# Antibody mutations against a DPANN plasmid stabilization protein

The target is a plasmid stabilization protein from the DPANN group, or possibly one domain of it.

Target sequence: MYEIFLQPPAEHFIKNLIKEKQKKILDKIEELSENPQKGHELLGRLKGLRSLRIDTYRVIYKIKSAKLIVYVLSVGNRGNVYSKNIQNP

Starting antibody Fv, numbered sequentially along each chain: VH: QVQLVQSGSEVKKPGASVKVSCKASGYTFTKYYISWVRQAPGQGLEWMGWINTQNGNTKYGNNLQGRVTVTTDTSTATAYMEVRSLTSDDTAVYYCARTNNKRFSPGIDVWGQGTLVTVSS VL: DVVMTQSPLSLPVTLGQPASISCRSSQSLTFGNLFDDLNWFQQRPGQSPRRLIYKADDRASGVPDRFSGSGSGTTFTLKISRVEAEDVGIYYCMQVLQLPWTFGQGTKVEIK

Predicted structure:
């Protein structure tokens, strides 16, 4: 099972949602601990990252397979999450 | 339906050992840990330890160091807890409990029915 | 170890009235800035515990909405908005921040 870390941009976005949406997003992110390939691979400037779809939200994350870690880098609405300045650790 | 069914009550003399079984059903056994929690008569709850059912790794609470062994048999989806060198202070109801060690929902979500172990001379 | 302290330890209640149970931890249970690593359990007479609340304020599946959890950091509350006869029992908080996991002493709720 992979350990999941939320980066500050993801944490801040989730914190500002109503509780029902926070729960839904966190439950889906938790599924990455057993299936980190569940989101689709991104291309272009976001190459090496993945996107998990949750209703109108998208979770941008990176898999560190050697460490069994998933870094959740950003969460946002699908219309603008890909245009954000995402720091890739 | 998720269920944890434990073996029946036991009466033991001081110095004996007891082994309690916990049969899991209704879910994928290796996806959750199993914790053991005890409750002395009229007292509160004490977490005794857990086992990672996928790899067999264990962690134990402070008061039971060296006397408790927790194991699993994945082929039968069964967890076991053995307590050795029993004293009257070990008289309690022993619970197995399905344990979620995930980041965003850690805790115990399903309990067995409990097994009373009575230690008396 | 994280010490969990409940109050009151005995809570006589009147049917149909609200009830409130407090739980305090010896250190903050907050994970990130999102939620707290606290569970609440109900143990009816002669029964095993069942989970009511996780993450301090998330109701477990099948738990009536008269149960709610609140609080953050080191101070937490379980509320029953209208006590029913079936709510008699002992209520425990439990921290799941670090091993060993630890419970509060329990609060016995009984009808007066």
């Amino acid at each position: 099972m992979y350990e999941i870390f939320l980066q500050p941009p993801a944490e801040h976005f989730i914190k500002n949602l109503i509780k029902e949406k926070q729960k839904k997003i966190l439950d889906k992110i938790e599924e990455l601990s057993e299936n980190p390939q569940k989101g689709h691979e991104l291309l272009g400037r976001l190459k090496g990252l993945r996107s998990l779809r949750i209703d109108t939200y998208r979770v941008i994350y990176k898999i560190k397979s050697a460490k069994l870690i998933v870094y959740v880098l950003s969460v946002g609405n699908r219309g603008n999450v890909y245009s954000k300045n995402i720091q890739n650790p | 339906q998720v269920q944890l069914v434990q073996s029946g009550s036991e009466v033991k003399k001081p110095g004996a050992s007891v082994k309690v079984s916990c049969k899991a059903s209704g879910y994928t056994f290796t996806k959750y840990y199993i914790s053991w929690v005890r409750q002395a008569p009229g007292q509160g709850l004490e977490w005794m330890g857990w086992i990672n059912t996928q790899n067999g790794n264990t962690k134990y609470g402070n008061n039971l160091q060296g006397r408790v062994t927790v194991t699993t048999d994945t082929s039968t989806a069964t967890a076991y807890m053995e307590v050795r060198s029993l004293t009257s202070d070990d008289t309690a109801v022993y619970y197995c409990a399905r344990t979620n060690n995930k980041r965003f929902s850690p805790g115990i979500d399903v309990w067995g029915q409990g097994t009373l172990v009575t230690v008396s001379s | 170890d994280v010490v969990m302290t409940q109050s009151p330890l005995s809570l006589p209640v009147t049917l149909g009235q609200p009830a409130s149970i407090s739980c305090r931890s010896s250190q903050s249970l907050t994970f990130g800035n999102l939620f707290d690593d606290l569970n609440w359990f109900q143990q009816r007479p002669g029964q095993s515990p069942r989970r009511l609340i996780y993450k301090a304020d998330d109701r477990a599946s099948g738990v009536p909405d008269r149960f709610s959890g609140s609080g953050s950091g080191t101070t937490f509350t379980l509320k029953i908005s209208r006590v029913e006869a079936e709510d008699v029992g002992i209520y425990y908080c439990m921290q799941v921040l670090q091993l060993p996991w630890t419970f509060g002493q329990g609060t016995k709720v009984e009808i007066k």

All structures here are computed, and every statement about binding is a prediction drawn from them, not a measurement.

## VH Phe104His

VH Phe104His is predicted to weaken binding. In the parent sequence, this CDR-H3 phenylalanine rests against target Ile4 and Leu6 from the strands and Leu26, Ile29 and Glu30 from a helix, and forms a backbone hydrogen bond with Glu30. The mutant cannot be placed reliably on the target. Histidine is smaller and more polar, so it probably suits this largely hydrophobic patch less well. Phe104 stays.

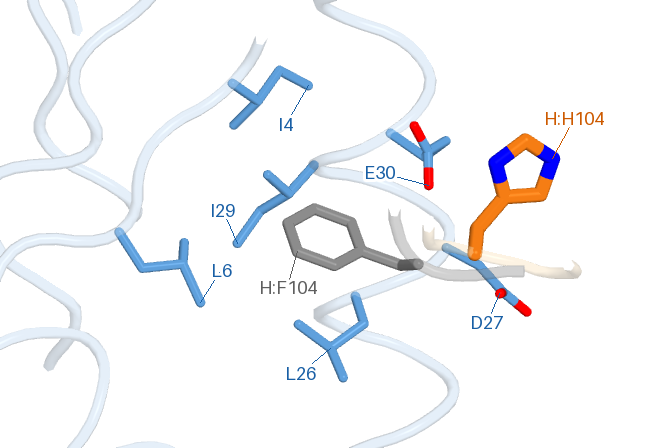
VH Phe104His is overlaid on the parent's pose near target Ile4, Leu6, Leu26, Ile29 and Glu30, with the old side chain gray, the new one orange and target residues blue. Dashes in these pictures mark polar contacts in a single prediction; some don't hold up in repeat predictions, and the text doesn't count them.

## VH Lys102His

Predicted affinity is lower with VH Lys102His. The CDR-H3 lysine lies against target Met1 and Glu30, while the mutant's position is too uncertain to assign contacts. Histidine is shorter and mostly uncharged, plausibly a poorer match for an acidic surface, and the lysine is kept.

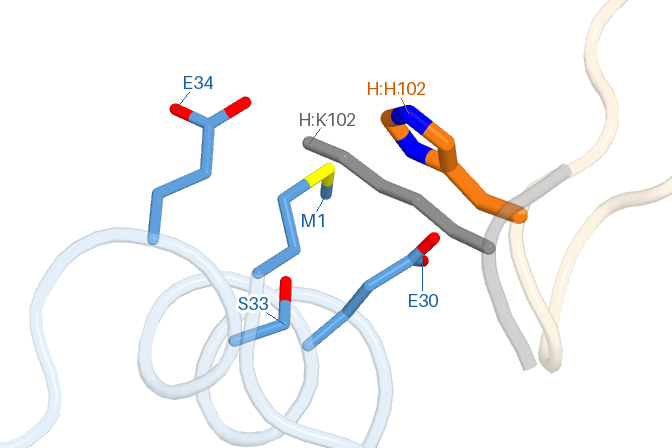
VH Lys102His is shown with target Met1, Glu30, Ser33 and Glu34.

## VH Phe104Leu and VH Ser105Thr

Together, VH Phe104Leu and VH Ser105Thr are computed to be unfavorable and are dropped. In the parent, Phe104 covers the hydrophobic patch and Ser105 grazes target Glu30; the mutant has no dependable binding mode. Leucine is hydrophobic but lacks a broad, flat ring, and threonine adds a branch beside the backbone. Either could be responsible.

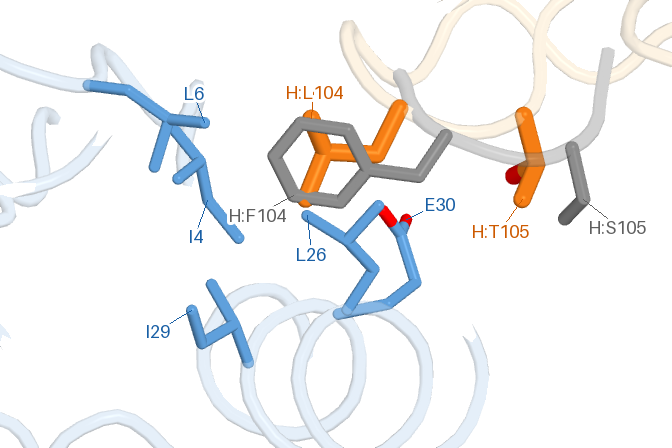
VH Phe104Leu and Ser105Thr are shown with target Ile4, Leu6, Leu26, Ile29 and Glu30.

## VH Phe104Tyr

VH Phe104Tyr is predicted to be damaging, so the parent stands. Only a hydroxyl is added, yet the well-defined fit against target Ile4, Leu6, Leu26 and Ile29 gives way to an uncertain placement. The patch may offer neither room nor a hydrogen-bond partner for a polar tip.

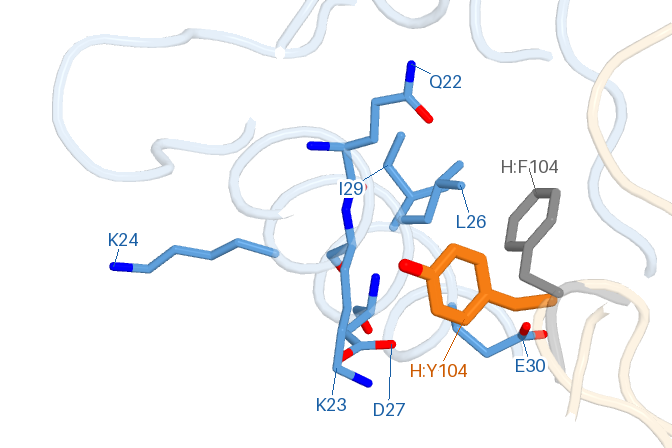
VH Phe104Tyr is overlaid on the parent's pose near target Lys23, Leu26, Asp27, Ile29 and Glu30.

## VH Pro106Lys and VL Gly32Lys

The combination of VH Pro106Lys and VL Gly32Lys is predicted to strengthen binding. In CDR-L1, Gly32 only brushes target Glu11, whereas lysine lies along it and forms a salt bridge, a pairing of opposite charges. VH position 106 has no consistent target contact before or after.

Elsewhere, VH Lys102 gains a salt bridge to target Glu34 and VH Ser105 a hydrogen bond to Glu30, while VL Leu34 loses contact with Glu11. Removing the proline might let CDR-H3 settle differently, but the two contributions cannot be separated. Both mutations enter the parent sequence.

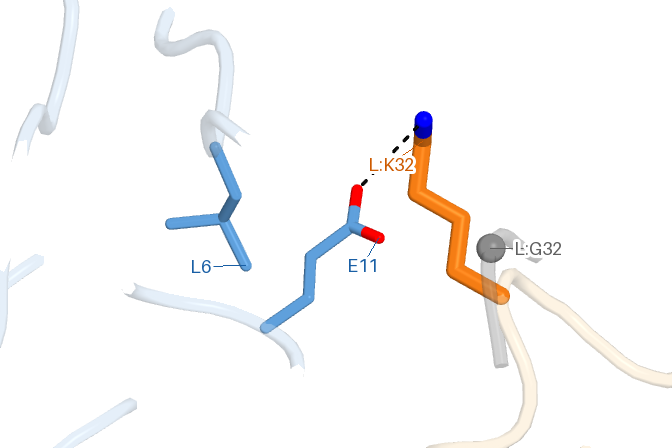
VL Gly32Lys is shown with target Leu6 and Glu11.

## VH Gln54Val and VH Lys102Tyr

Predicted affinity falls with VH Gln54Val and VH Lys102Tyr. Valine loses the faint contact that Gln54, in CDR-H2, makes with target Met1. Tyrosine gives up the lysine's packing and its Glu34 salt bridge, merely skimming target Met1, Tyr2 and Glu30. VH Arg103 and Phe104 also lose their backbone hydrogen bonds to Glu30.

Alongside the histidine result, this suggests that position 102 needs a long, positive side chain, although the valine may share the blame. Neither mutation is retained.

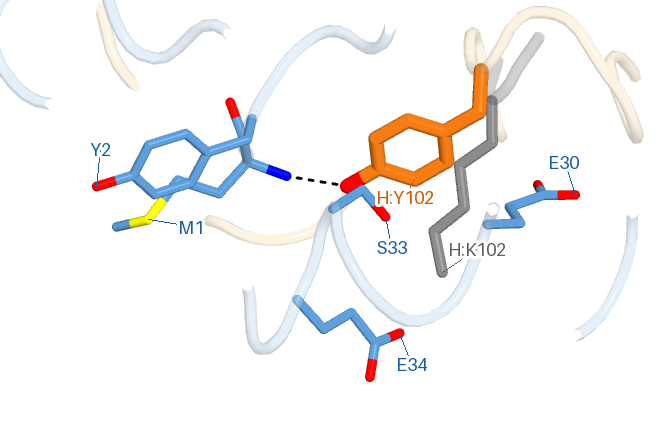
VH Lys102Tyr is shown with target Met1, Tyr2, Glu30 and Glu34.

## VH Phe104Pro and VH Gly107Ala

VH Phe104Pro with VH Gly107Ala is predicted to be severely damaging and is discarded. No convincing complex emerges. Proline removes the aromatic ring from the hydrophobic patch and has no backbone NH to donate. Gly107 has no lasting target contact, but alanine could restrict the loop's shape, so both may contribute.

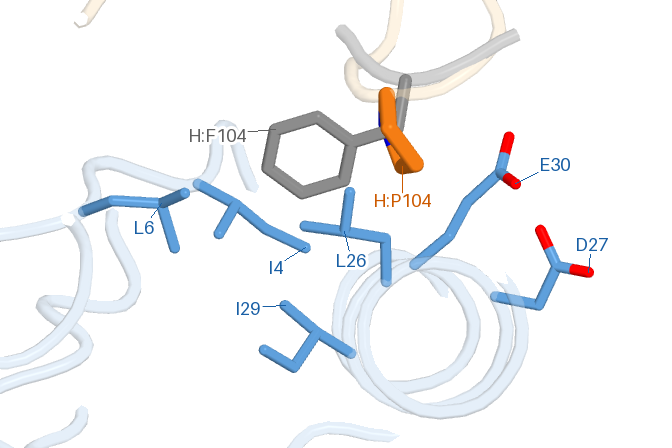
VH Phe104Pro is shown with target Ile4, Leu6, Leu26, Ile29 and Glu30.

## VH Phe104Trp and VH Ser105Ala

Predicted affinity is much lower for VH Phe104Trp plus VH Ser105Ala, and the mutant's orientation on the target is unresolved. Tryptophan may be too bulky for the space phenylalanine occupies, while alanine lacks the hydroxyl with which serine can bond to target Glu30. The parent keeps both residues.

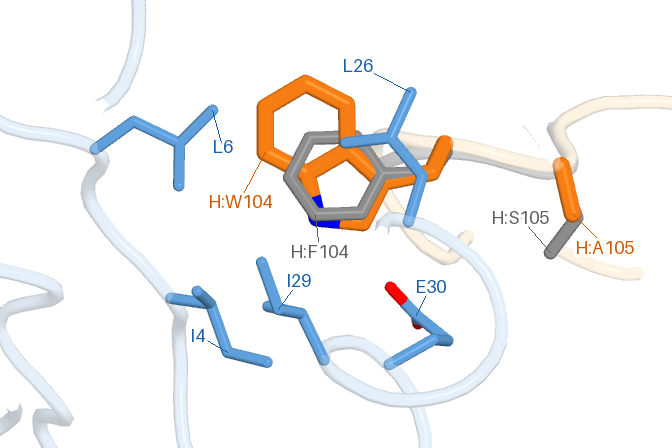
VH Phe104Trp and Ser105Ala are shown with target Ile4, Leu6, Leu26, Ile29 and Glu30.

## VH Ser105Pro

On its own, VH Ser105Pro is computed to be strongly unfavorable. The parent's serine hydrogen-bonds to target Glu30, and the mutant yields no trustworthy arrangement. Proline cannot donate a hydrogen bond, and its rigid backbone may also displace the neighboring VH Phe104. Serine remains.

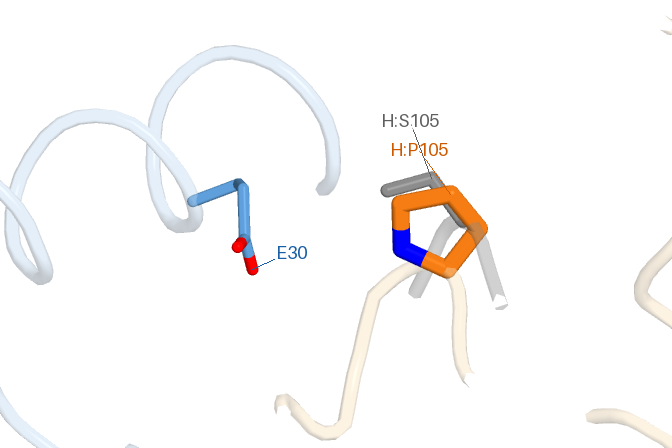
VH Ser105Pro is shown with target Glu30.

## VH Phe104Arg and VL Asn33Gln

VH Phe104Arg and VL Asn33Gln together are predicted to weaken binding greatly, and neither is kept. The mutant's contacts cannot be read with confidence. Arginine brings a charge to the residue that covers the hydrophobic patch, whereas glutamine lengthens a CDR-L1 side chain that only just reaches target Lys15. Earlier results at position 104 make arginine the likelier cause.

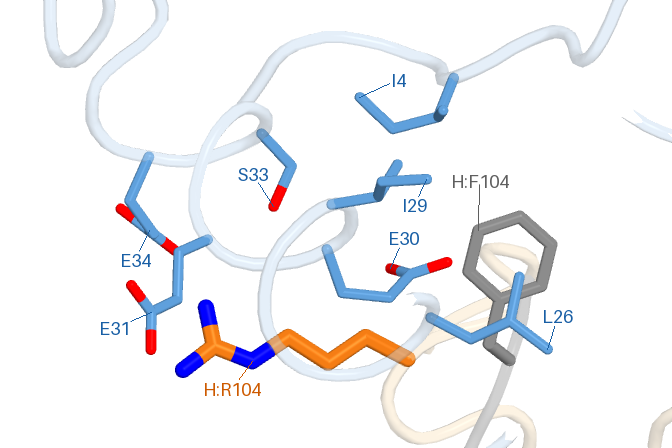
VH Phe104Arg is shown with target Ile4, Leu26, Ile29, Glu30 and Glu34.

## VH Lys31Arg and VL Phe31Tyr

The pair VH Lys31Arg and VL Phe31Tyr is predicted to be advantageous. In CDR-H1, arginine preserves the lysine's packing and salt bridge with target Glu34. In CDR-L1, tyrosine lightly touches target Leu6, where phenylalanine has no regular contact. Arginine's broad charged group may pair better with glutamate, but these small differences do not clearly explain the gain. Both mutations are carried forward.

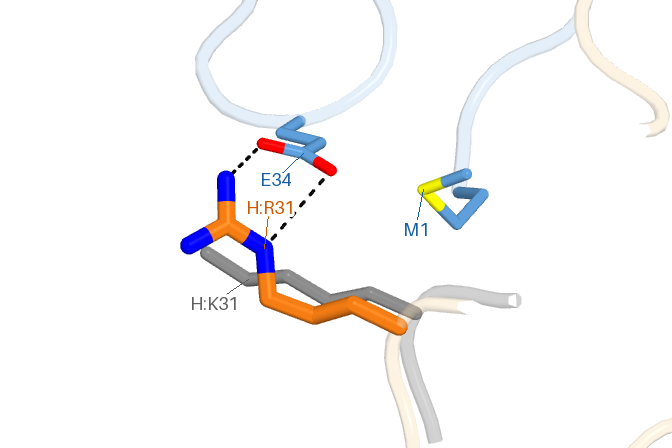
VH Lys31Arg is shown with target Met1 and Glu34.

## VH Ser105His and VL Asn33Asp

VH Ser105His with VL Asn33Asp is predicted to be tolerated, leaving binding about the same. Histidine keeps a hydrogen bond to target Glu30, adds one to Asp27 and packs against both. Aspartate turns a marginal contact with target Lys15 into a salt bridge, but sits near the like-charged Glu11. That repulsion may offset the new contacts. The parent sequence is unchanged.

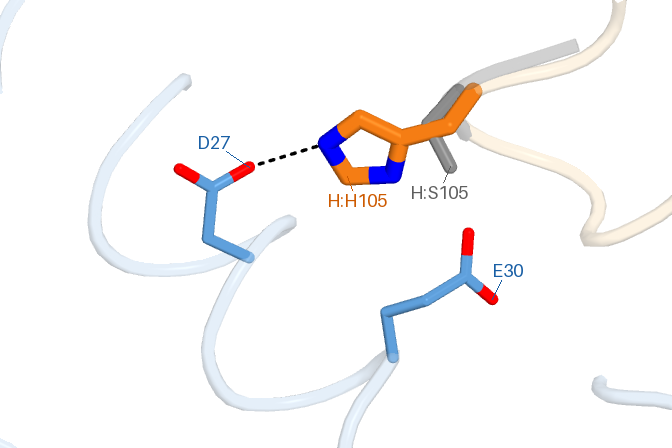
VH Ser105His is shown with target Asp27 and Glu30.

## VL Asn33Ser

Predicted affinity is higher with VL Asn33Ser. Asparagine's glancing contact with target Lys15 is replaced by a hydrogen bond to Glu11, and VL Lys32 now also leans on target Leu6. A small, neutral hydroxyl seems to engage Glu11 without the repulsion that aspartate brings. As a lone mutation, serine earns the credit, and it joins the parent.

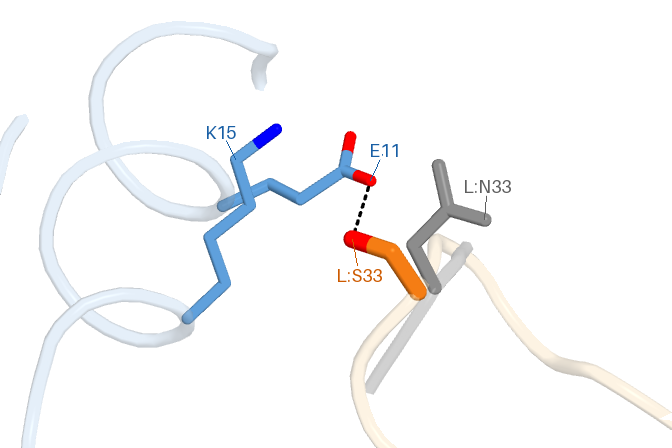
VL Asn33Ser is shown with target Glu11 and Lys15.

## VH Asn57Glu

VH Asn57Glu is computed to be neutral and is not adopted. Neither side chain at this CDR-H2 position stays in touch with the target, which probably explains why the added charge matters little.

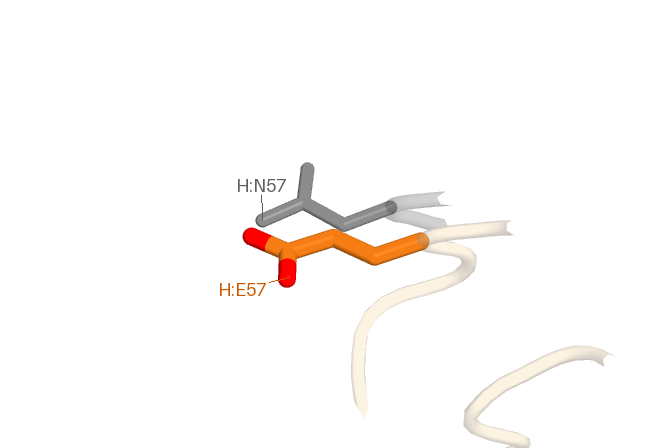
VH Asn57Glu is shown with no target residue close enough to draw.

## VH Gln54Leu and VL Lys32His

VH Gln54Leu combined with VL Lys32His is predicted to weaken binding sharply. Leucine loses the light contact with target Met1. Histidine still meets target Glu11 but no longer reaches Leu6, and carries little positive charge. Lysine's length and charge plausibly matter here, though both mutants that replace Gln54 fare worse, so its role remains open. Neither change is kept.

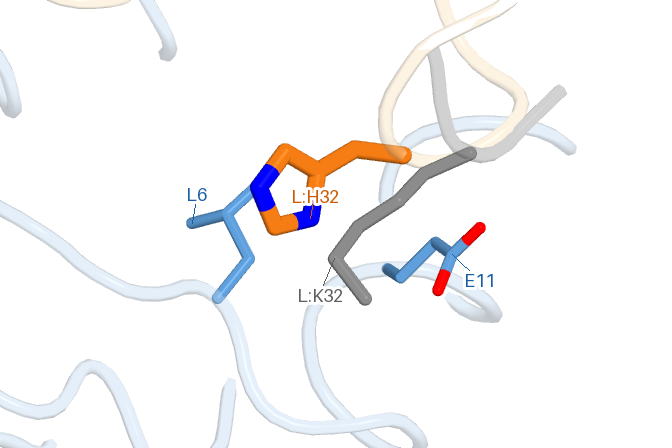
VL Lys32His is shown with target Leu6 and Glu11.

## The resulting design

The best design carries VH Lys31Arg and Pro106Lys with VL Phe31Tyr, Gly32Lys and Asn33Ser. Its predicted binding is far stronger than at the start, and its modeled interface is moderately confident.

Final sequence: VH: QVQLVQSGSEVKKPGASVKVSCKASGYTFTRYYISWVRQAPGQGLEWMGWINTQNGNTKYGNNLQGRVTVTTDTSTATAYMEVRSLTSDDTAVYYCARTNNKRFSKGIDVWGQGTLVTVSS VL: DVVMTQSPLSLPVTLGQPASISCRSSQSLTYKSLFDDLNWFQQRPGQSPRRLIYKADDRASGVPDRFSGSGSGTTFTLKISRVEAEDVGIYYCMQVLQLPWTFGQGTKVEIK

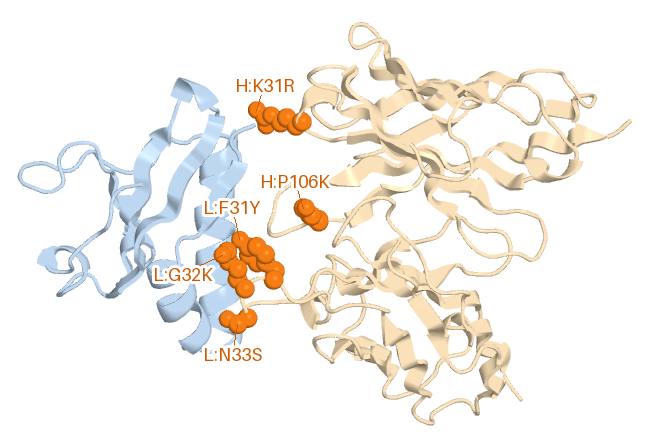
The final complex is shown with the target pale blue, the binder pale orange and side chains that differ from the start as orange spheres.

## What this target wants from a binder

The predictions favor phenylalanine at VH 104, against target Ile4, Leu6, Leu26 and Ile29. Around it, they favor long, positive side chains at VH 31 and 102 for target Glu34, and a hydrogen-bond donor such as serine at VH 105 for Glu30, which also receives backbone hydrogen bonds from VH 103 and 104.

In VL, they favor Lys32 lying along target Leu6 and Glu11, although its salt bridge is absent from the final model, and a small, neutral Ser33 bonded to Glu11. Supporting contacts, untested by mutation, come from VL Leu34 on target Glu11, Ile14 and Lys15, VL Phe35 on Leu26, VL Tyr54 with Lys23 and VL Asp57 with Lys19.

The predictions argue against replacing VH Phe104, even with tyrosine, against proline at VH 105, and against swapping the lysines at VH 102 or VL 32 for rings, though the VL evidence comes from a double mutant. A new salt bridge may also bring no predicted gain when it places an acidic group beside target Glu11.